# Substitutions in a minibinder against a plant UTP25 domain

A phenylalanine just before the end of the target chain lay at the heart of the modelled site, pairing its backbone with a binder strand while hydrophobic binder side chains gathered around it. The target was a UTP25 C-terminal domain-containing protein from flowering plants (Mesangiospermae), and the binder had 64 residues. All structures and effects on binding came from a model's predictions, and none was measured.

Target: MLSLSRCNLFSLQVFPKIKDSIQGGIMLCISSYFEFVRLRNFLKSQEALFCLLGEYTKQSDISRGRVWFFQGQRKIMLYTERAHFYHRYKIRAIQKLIIYSLPERKEFYPEIVNMLEGSQNMSCTVLFSRFDQFRLERIVGSASAKRMITSEKGVFVFC

Starting binder: MVFIEADEEQYEKILDRGFIDLDDDDDEEVSRLLAPIRAARRRGSPFGRANGRPVVVAFRLVRR

Backbone model:
């Protein structure tokens, strides 16, 4: 079994599947500014079509990015927890959600998941580590979180 | 709370089947893996929904 960092798990296993997708509406949610910058630089290096919605993104870039994302001209939107904290945006046309890192505030996970609008192929992928136990427990419960962190398996599918 | 535990190879098999079209399956391993999700969907699990619509959520473990 490959032992992968968060960045490598995303770049080697998650991103290839969305890079080749015809469908847009992919929101990538990030809980820290460092991760946001690292992911932005990665996407730029891959010549991906994305837009930014972080706490330091200029309002004019946010406005253009939301239009491009809704229209499908930019397949990927990077969205930070702090942008959500300050503005609680309601982003339209989200069909796939990737939670790159779990939010610190407990109410944000359901708020973000509830922005999904796809018809039949809505999906959500969450990256987590054993250091996320507290944040994970608030979503799946203590028993499930312990099992997920101690299991030999690396993928846990909820429906 | 009901969820499937899978390694990467098992997860790819499930993805190839498409979670949304979870009816019958000839592959015994895929059927066994999907049985808890099929049962949870019949009960209306809250984790499989966004605004009342079904959503499959996959949590992927970062080992570093």
């Amino acid at each position: 079994m490959l032992s992968l960092s968060r960045c490598n798990l995303f770049s080697l296993q998650v991103f290839p599947k969305i890079k080749d997708s015809i469908q847009g509406g992919i929101m990538l949610c990030i809980s820290s500014y460092f991760e946001f910058v690292r992911l932005r630089n990665f996407l730029k290096s891959q010549e991906a079509l994305f837009c930014l919605l972080g706490e330091y993104t200029k309002q004019s870039d946010i406005s253009r990015g939301r239009v491009w994302f809704f229209q499908g001209q930019r397949k990927i939107m990077l969205y930070t927890e702090r942008a959500h904290f300050y503005h609680r945006y309601k982003i339209r046309a989200i069909q796939k959600l990737i939670i790159y890192s779990l939010p610190e505030r407990k109410e944000f996970y359901p708020e973000i998941v509830n922005m999904l609008e796809g018809s039949q192929n809505m999906s959500c992928t969450v990256l987590f580590s054993r250091f996320d136990q507290f944040r994970l427990e608030r979503i799946v419960g203590s028993a499930s979180a312990k099992r997920m962190i101690t299991s030999e398996k690396g993928v846990f599918v909820f429906c | 709370m009901v969820f499937i535990e899978a390694d990467e190879e098992q997860y790819e098999k499930i993805l190839d089947r498409g979670f949304i079209d979870l009816d019958d399956d000839d592959d015994e391993e895929v059927s066994r893996l999907l049985a808890p999700i099929r049962a949870a969907r019949r009960r209306g699990s809250p984790f499989g929904r966004a605004n009342g619509r079904p959503v499959v959520v996959a949590f992927r473990l970062v080992r570093r």

That phenylalanine was target F158. The binder's second strand ran between target segments C124–F128 and G154–F158, hydrogen-bonding to both, while its first strand paired with the other edge of the latter. Each trial was made on the template, the best design up to that point.

## Trial 1: F19K

F19K scored about level with the template and was not kept. The phenylalanine, in a binder loop, had rested against target V157, whereas lysine found no lasting partner. That hydrophobic contact seemed dispensable.

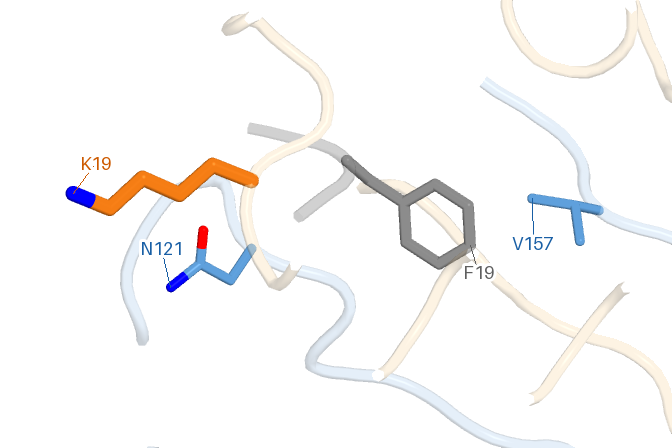
Binder F19K near target N121 and V157, with the old side chain gray, the new one orange and target residues blue. Throughout, dashed lines are the polar contacts of just the one model drawn; a bond that most other predictions lack is treated as absent in the text.

## Trial 2: A6L+D16V

With A6L+D16V, the predicted likelihood of binding hardly moved, and the template stood. In the first strand, leucine kept alanine's backbone hydrogen bonds to target G154 and V155. Binder loop position 16 had no consistent target contact as either aspartate or valine.

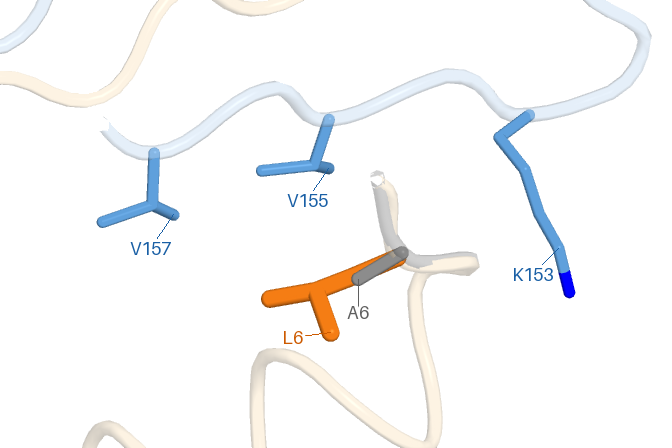
Binder A6L with target K153, V155 and V157.

## Trial 3: R64M

R64M made no real difference to the score and was dropped. The binder's terminal arginine had lain along target S3, L4 and S5, with a backbone hydrogen bond to L4. Methionine touched target L2 instead, suggesting that this tail could settle in more than one way.

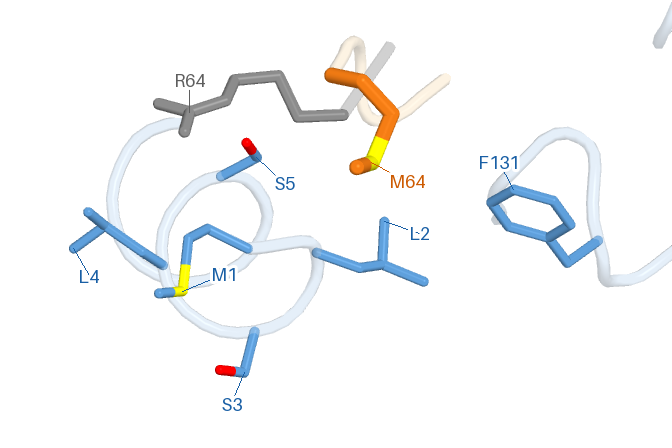
Binder R64M beside target M1 through S5 and F131.

## Trial 4: F59Y

F59Y scored much like the template, which stayed. This second-strand ring sat among target V126, F128, L136, V140, M148 and F158. Tyrosine preserved those contacts and added a hydrogen bond to target Y109, so the pocket apparently accommodated a hydroxyl without rewarding it.

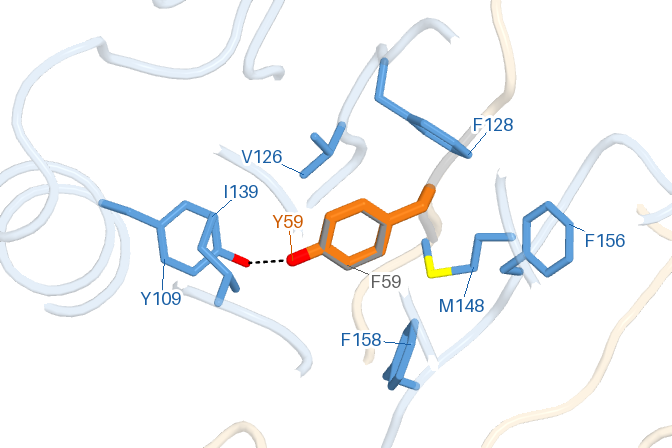
Binder F59Y among target Y109, V126, F128, M148 and F158.

## Trial 5: A6L

A6L alone scored above the template and was carried forward. Its backbone bonds to target G154 and V155 were unchanged, so its own contacts did not explain the gain, although binder V2 and A40 newly reached target C159. By comparison, D16V had probably cancelled this benefit in trial 2.

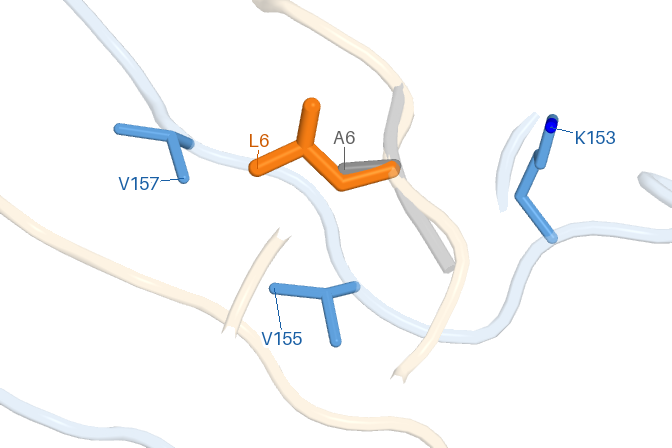
Binder A6L alongside target K153, V155 and V157.

## Trial 6: S45G

By the model, S45G left the binder about as likely to bind, and it was not adopted. The loop serine had hydrogen-bonded to the backbone of target C159, which glycine only grazed. The bond appeared to contribute little.

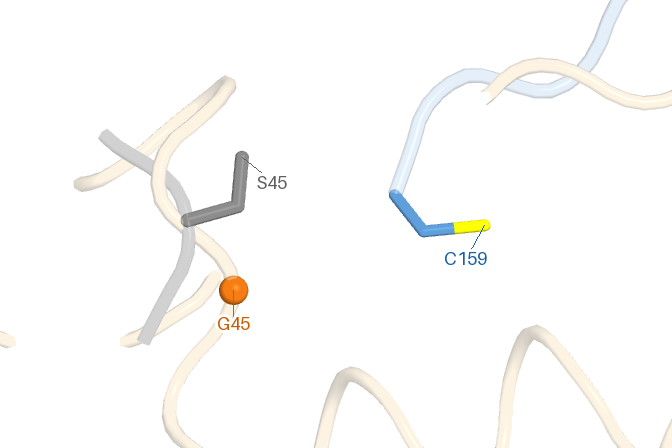
Binder S45G next to target C159.

## Trial 7: F3S+D7L

F3S+D7L scored below the template. Binder F3 had nestled against target S144, R147, M148, F156 and F158, and binder D7 had formed a salt bridge with target K153. Neither new loop residue held a contact, the binder shifted, and its first strand lost a backbone bond to target V157. Either substitution, or both, could have been responsible.

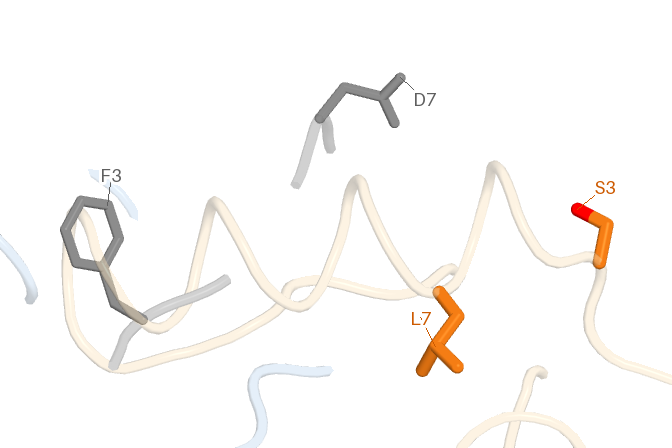
Binder F3S+D7L, with the old binder overlaid on the new pose and no target residue near enough to draw.

## Trial 8: E5R

The model judged the binder less likely to bind with E5R. The first-strand glutamate had made a salt bridge with target R147 and a hydrogen bond to target S151. Arginine still touched target K153 and F156, but gave up both polar interactions and brought a positive charge close to R147, probably turning attraction into repulsion.

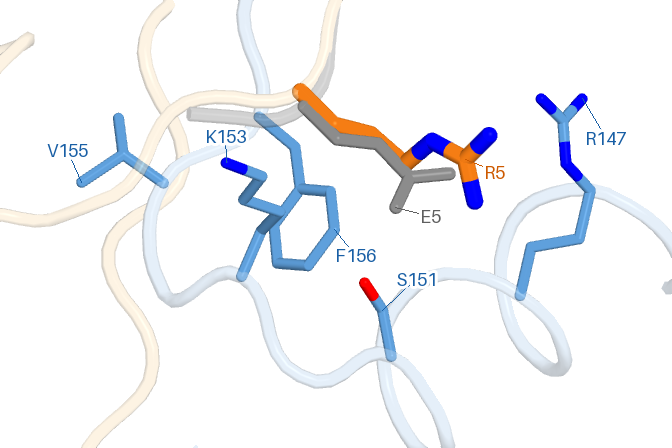
Binder E5R with target R147, S151, K153 and F156.

## Trial 9: R60W

R60W fell below the template. In the second strand, arginine had hydrogen-bonded to target Q13 and lain against target L9 and T125. Tryptophan kept the backbone pairing and touched target L9, Q13, L127 and V155, but that packing apparently could not replace a flexible side chain with a polar tip.

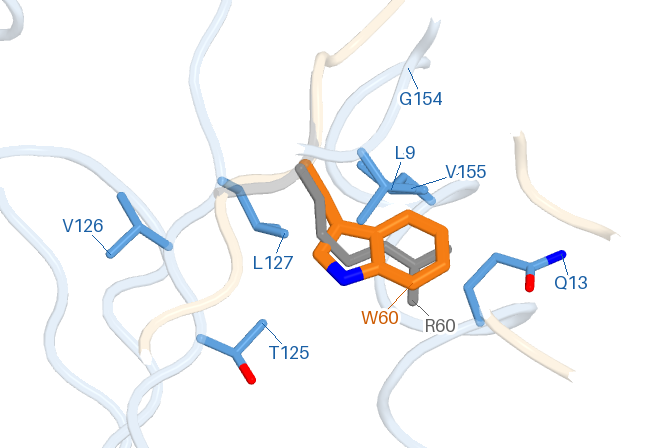
Binder R60W with target L9, Q13, T125, L127 and V155.

## Trial 10: I4S+A58F

Together, I4S+A58F made binding less likely in the model. Both strand positions kept their backbone bonds. Serine lost isoleucine's contact with target C159, phenylalanine gained one with target V157, and binder D7 lost its salt bridge to target K153. The cost could not be assigned to either substitution alone.

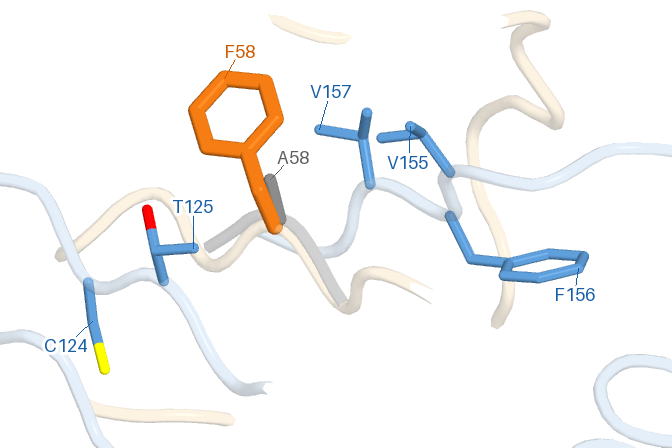
Binder A58F near target C124, T125, V155 and V157.

## Trial 11: V56Y

V56Y scored above the template and joined A6L in it. The second-strand valine had made a backbone bond to target C124, whereas tyrosine leaned on target C159. Binder I4 and F47 also gained contacts with target V157 and C159, respectively. The larger side chain may have improved packing around the target's terminus, though other contacts there were lost.

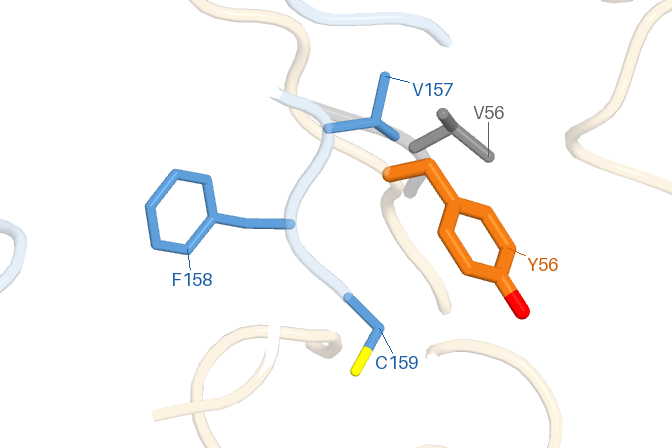
Binder V56Y beside target V157, F158 and C159.

## Trial 12: F19E+F47L

F19E+F47L scored far above the template, and both substitutions were carried forward. Binder F19 by then had no stable target contact, while glutamate formed a salt bridge with target K96 and a hydrogen bond to target S123. In another loop, binder L47 retained phenylalanine's contacts with target I139, V140 and F158 but not C159. The new polar pairing was a plausible explanation, although neither substitution was tested alone.

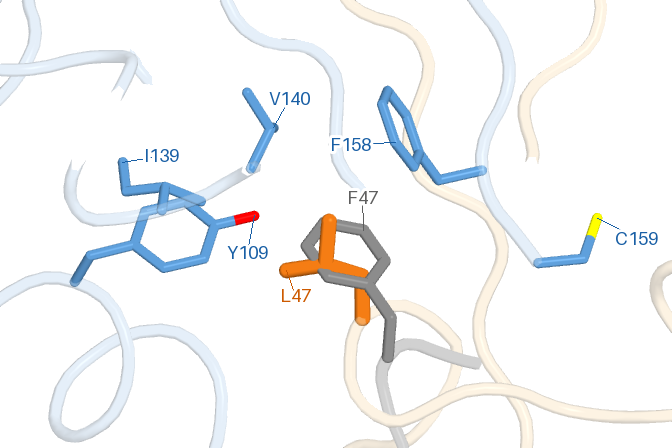
Binder F47L with target I139, V140, F158 and C159.

## Trial 13: M1S

M1S left the binder less likely to bind, by the model. Its first residue had covered target V140 and F158 and made a backbone hydrogen bond to target S144. Serine retained only the F158 contact, suggesting that methionine's long nonpolar side chain helped cover this patch.

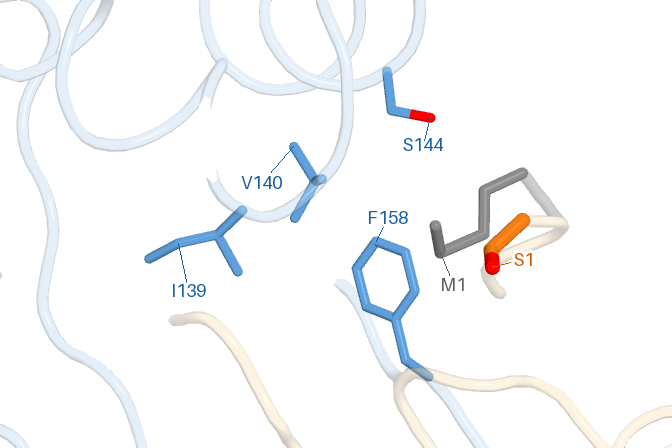
Binder M1S near target I139, V140, S144 and F158.

## Trial 14: Y11F

Y11F scored far below the template. Either ring, projecting from the binder's first helix, touched target V155, so direct contacts did not explain why removing a hydroxyl cost so much. The effect may have been indirect, since binder L15 lost contact with target K17 and binder E19 lost its bond to target S123.

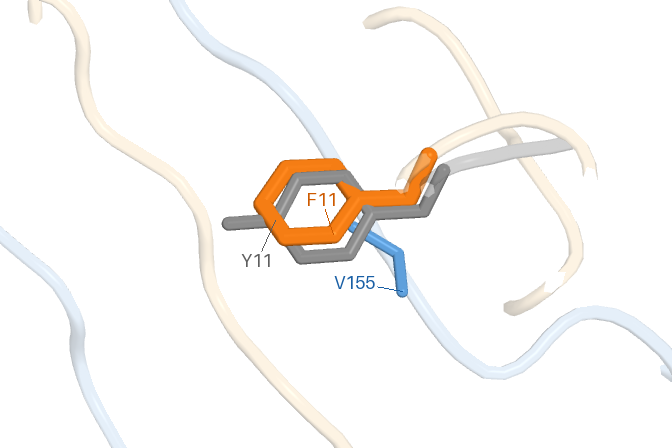
Binder Y11F against target V155.

## Trial 15: L61F

The score was essentially unchanged by L61F, which was not retained. At the end of the second strand, phenylalanine kept leucine's contacts with target F128, S129 and G154 and also reached target R130. There seemed to be room for a ring, but no advantage in it.

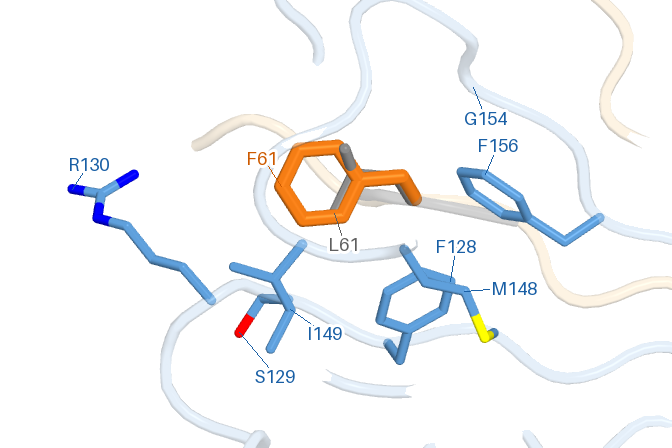
Binder L61F with target F128, S129, R130 and G154.

## Trial 16: F3V+I4Y

F3V+I4Y was far less likely to bind than the template, according to the model. Valine still touched target F156 and F158 but no longer reached S144, R147 or M148. Tyrosine preserved the backbone bond to target V157. As in trial 7, loss of the binder's F3 ring was a reasonable suspect, but was not isolated.

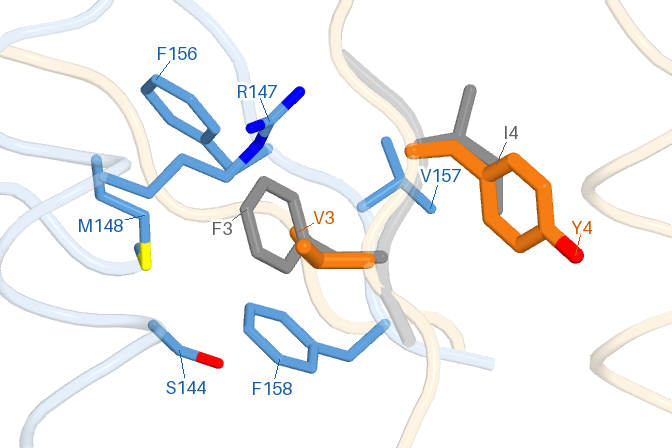
Binder F3V+I4Y with target S144, R147, M148 and F156 through F158.

## Trial 17: D7E

D7E put the score far below the template's. The loop aspartate had formed a salt bridge with target K153, whereas glutamate merely rested against it. Binder E19 also lost its bond to target S123. Since the charge was unchanged, the extra methylene probably disturbed the geometry.

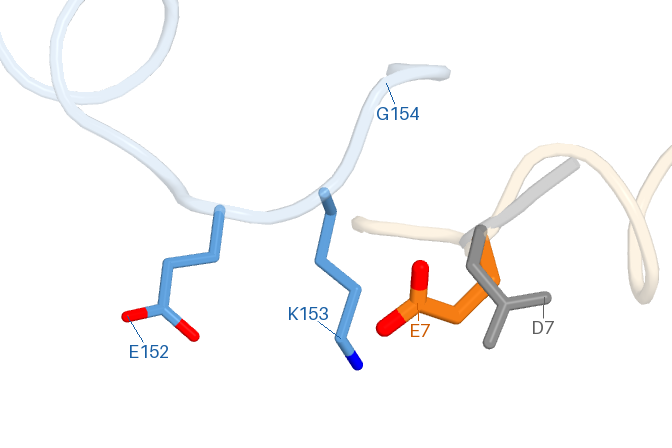
Binder D7E beside target E152, K153 and G154.

## A6L+F19E+F47L+V56Y

The best design carried A6L+F19E+F47L+V56Y. It scored far above the starting binder, and its interface was predicted with confidence.

Final binder: MVFIELDEEQYEKILDRGEIDLDDDDDEEVSRLLAPIRAARRRGSPLGRANGRPVYVAFRLVRR

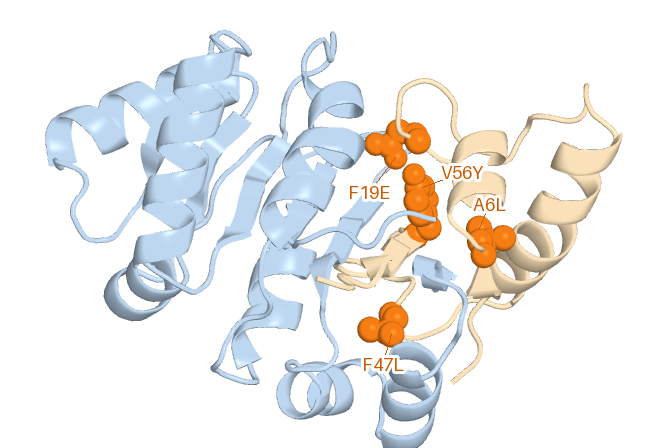
The whole final complex, with the target pale blue, the binder pale orange and the side chains of A6L+F19E+F47L+V56Y as orange spheres.

## What this target wants from a binder

The predictions favored a framework of paired strands, with binder positions 4–6 and 56–62 hydrogen-bonded to the target's backbone. Leucine at binder position 6 and tyrosine at 56 each improved on the original residue. The hydrophobic surface around target V140, M148, F156 and F158 was covered by binder M1, F3, L47 and an aromatic ring at 59.

Around that core, the model favored precisely placed polar groups: binder E5 with target R147, binder D7 with target K153, and binder R60 with target Q13. Binder E19 facing target K96 was favored in combination with L47.

The predictions argued against a positive charge at binder position 5, tryptophan at 60, serine at 1 and probably small residues at 3, as well as the pair I4S+A58F. Even the conservative substitutions D7E and Y11F carried large predicted penalties, while the extra contacts from F59Y and L61F brought no gain.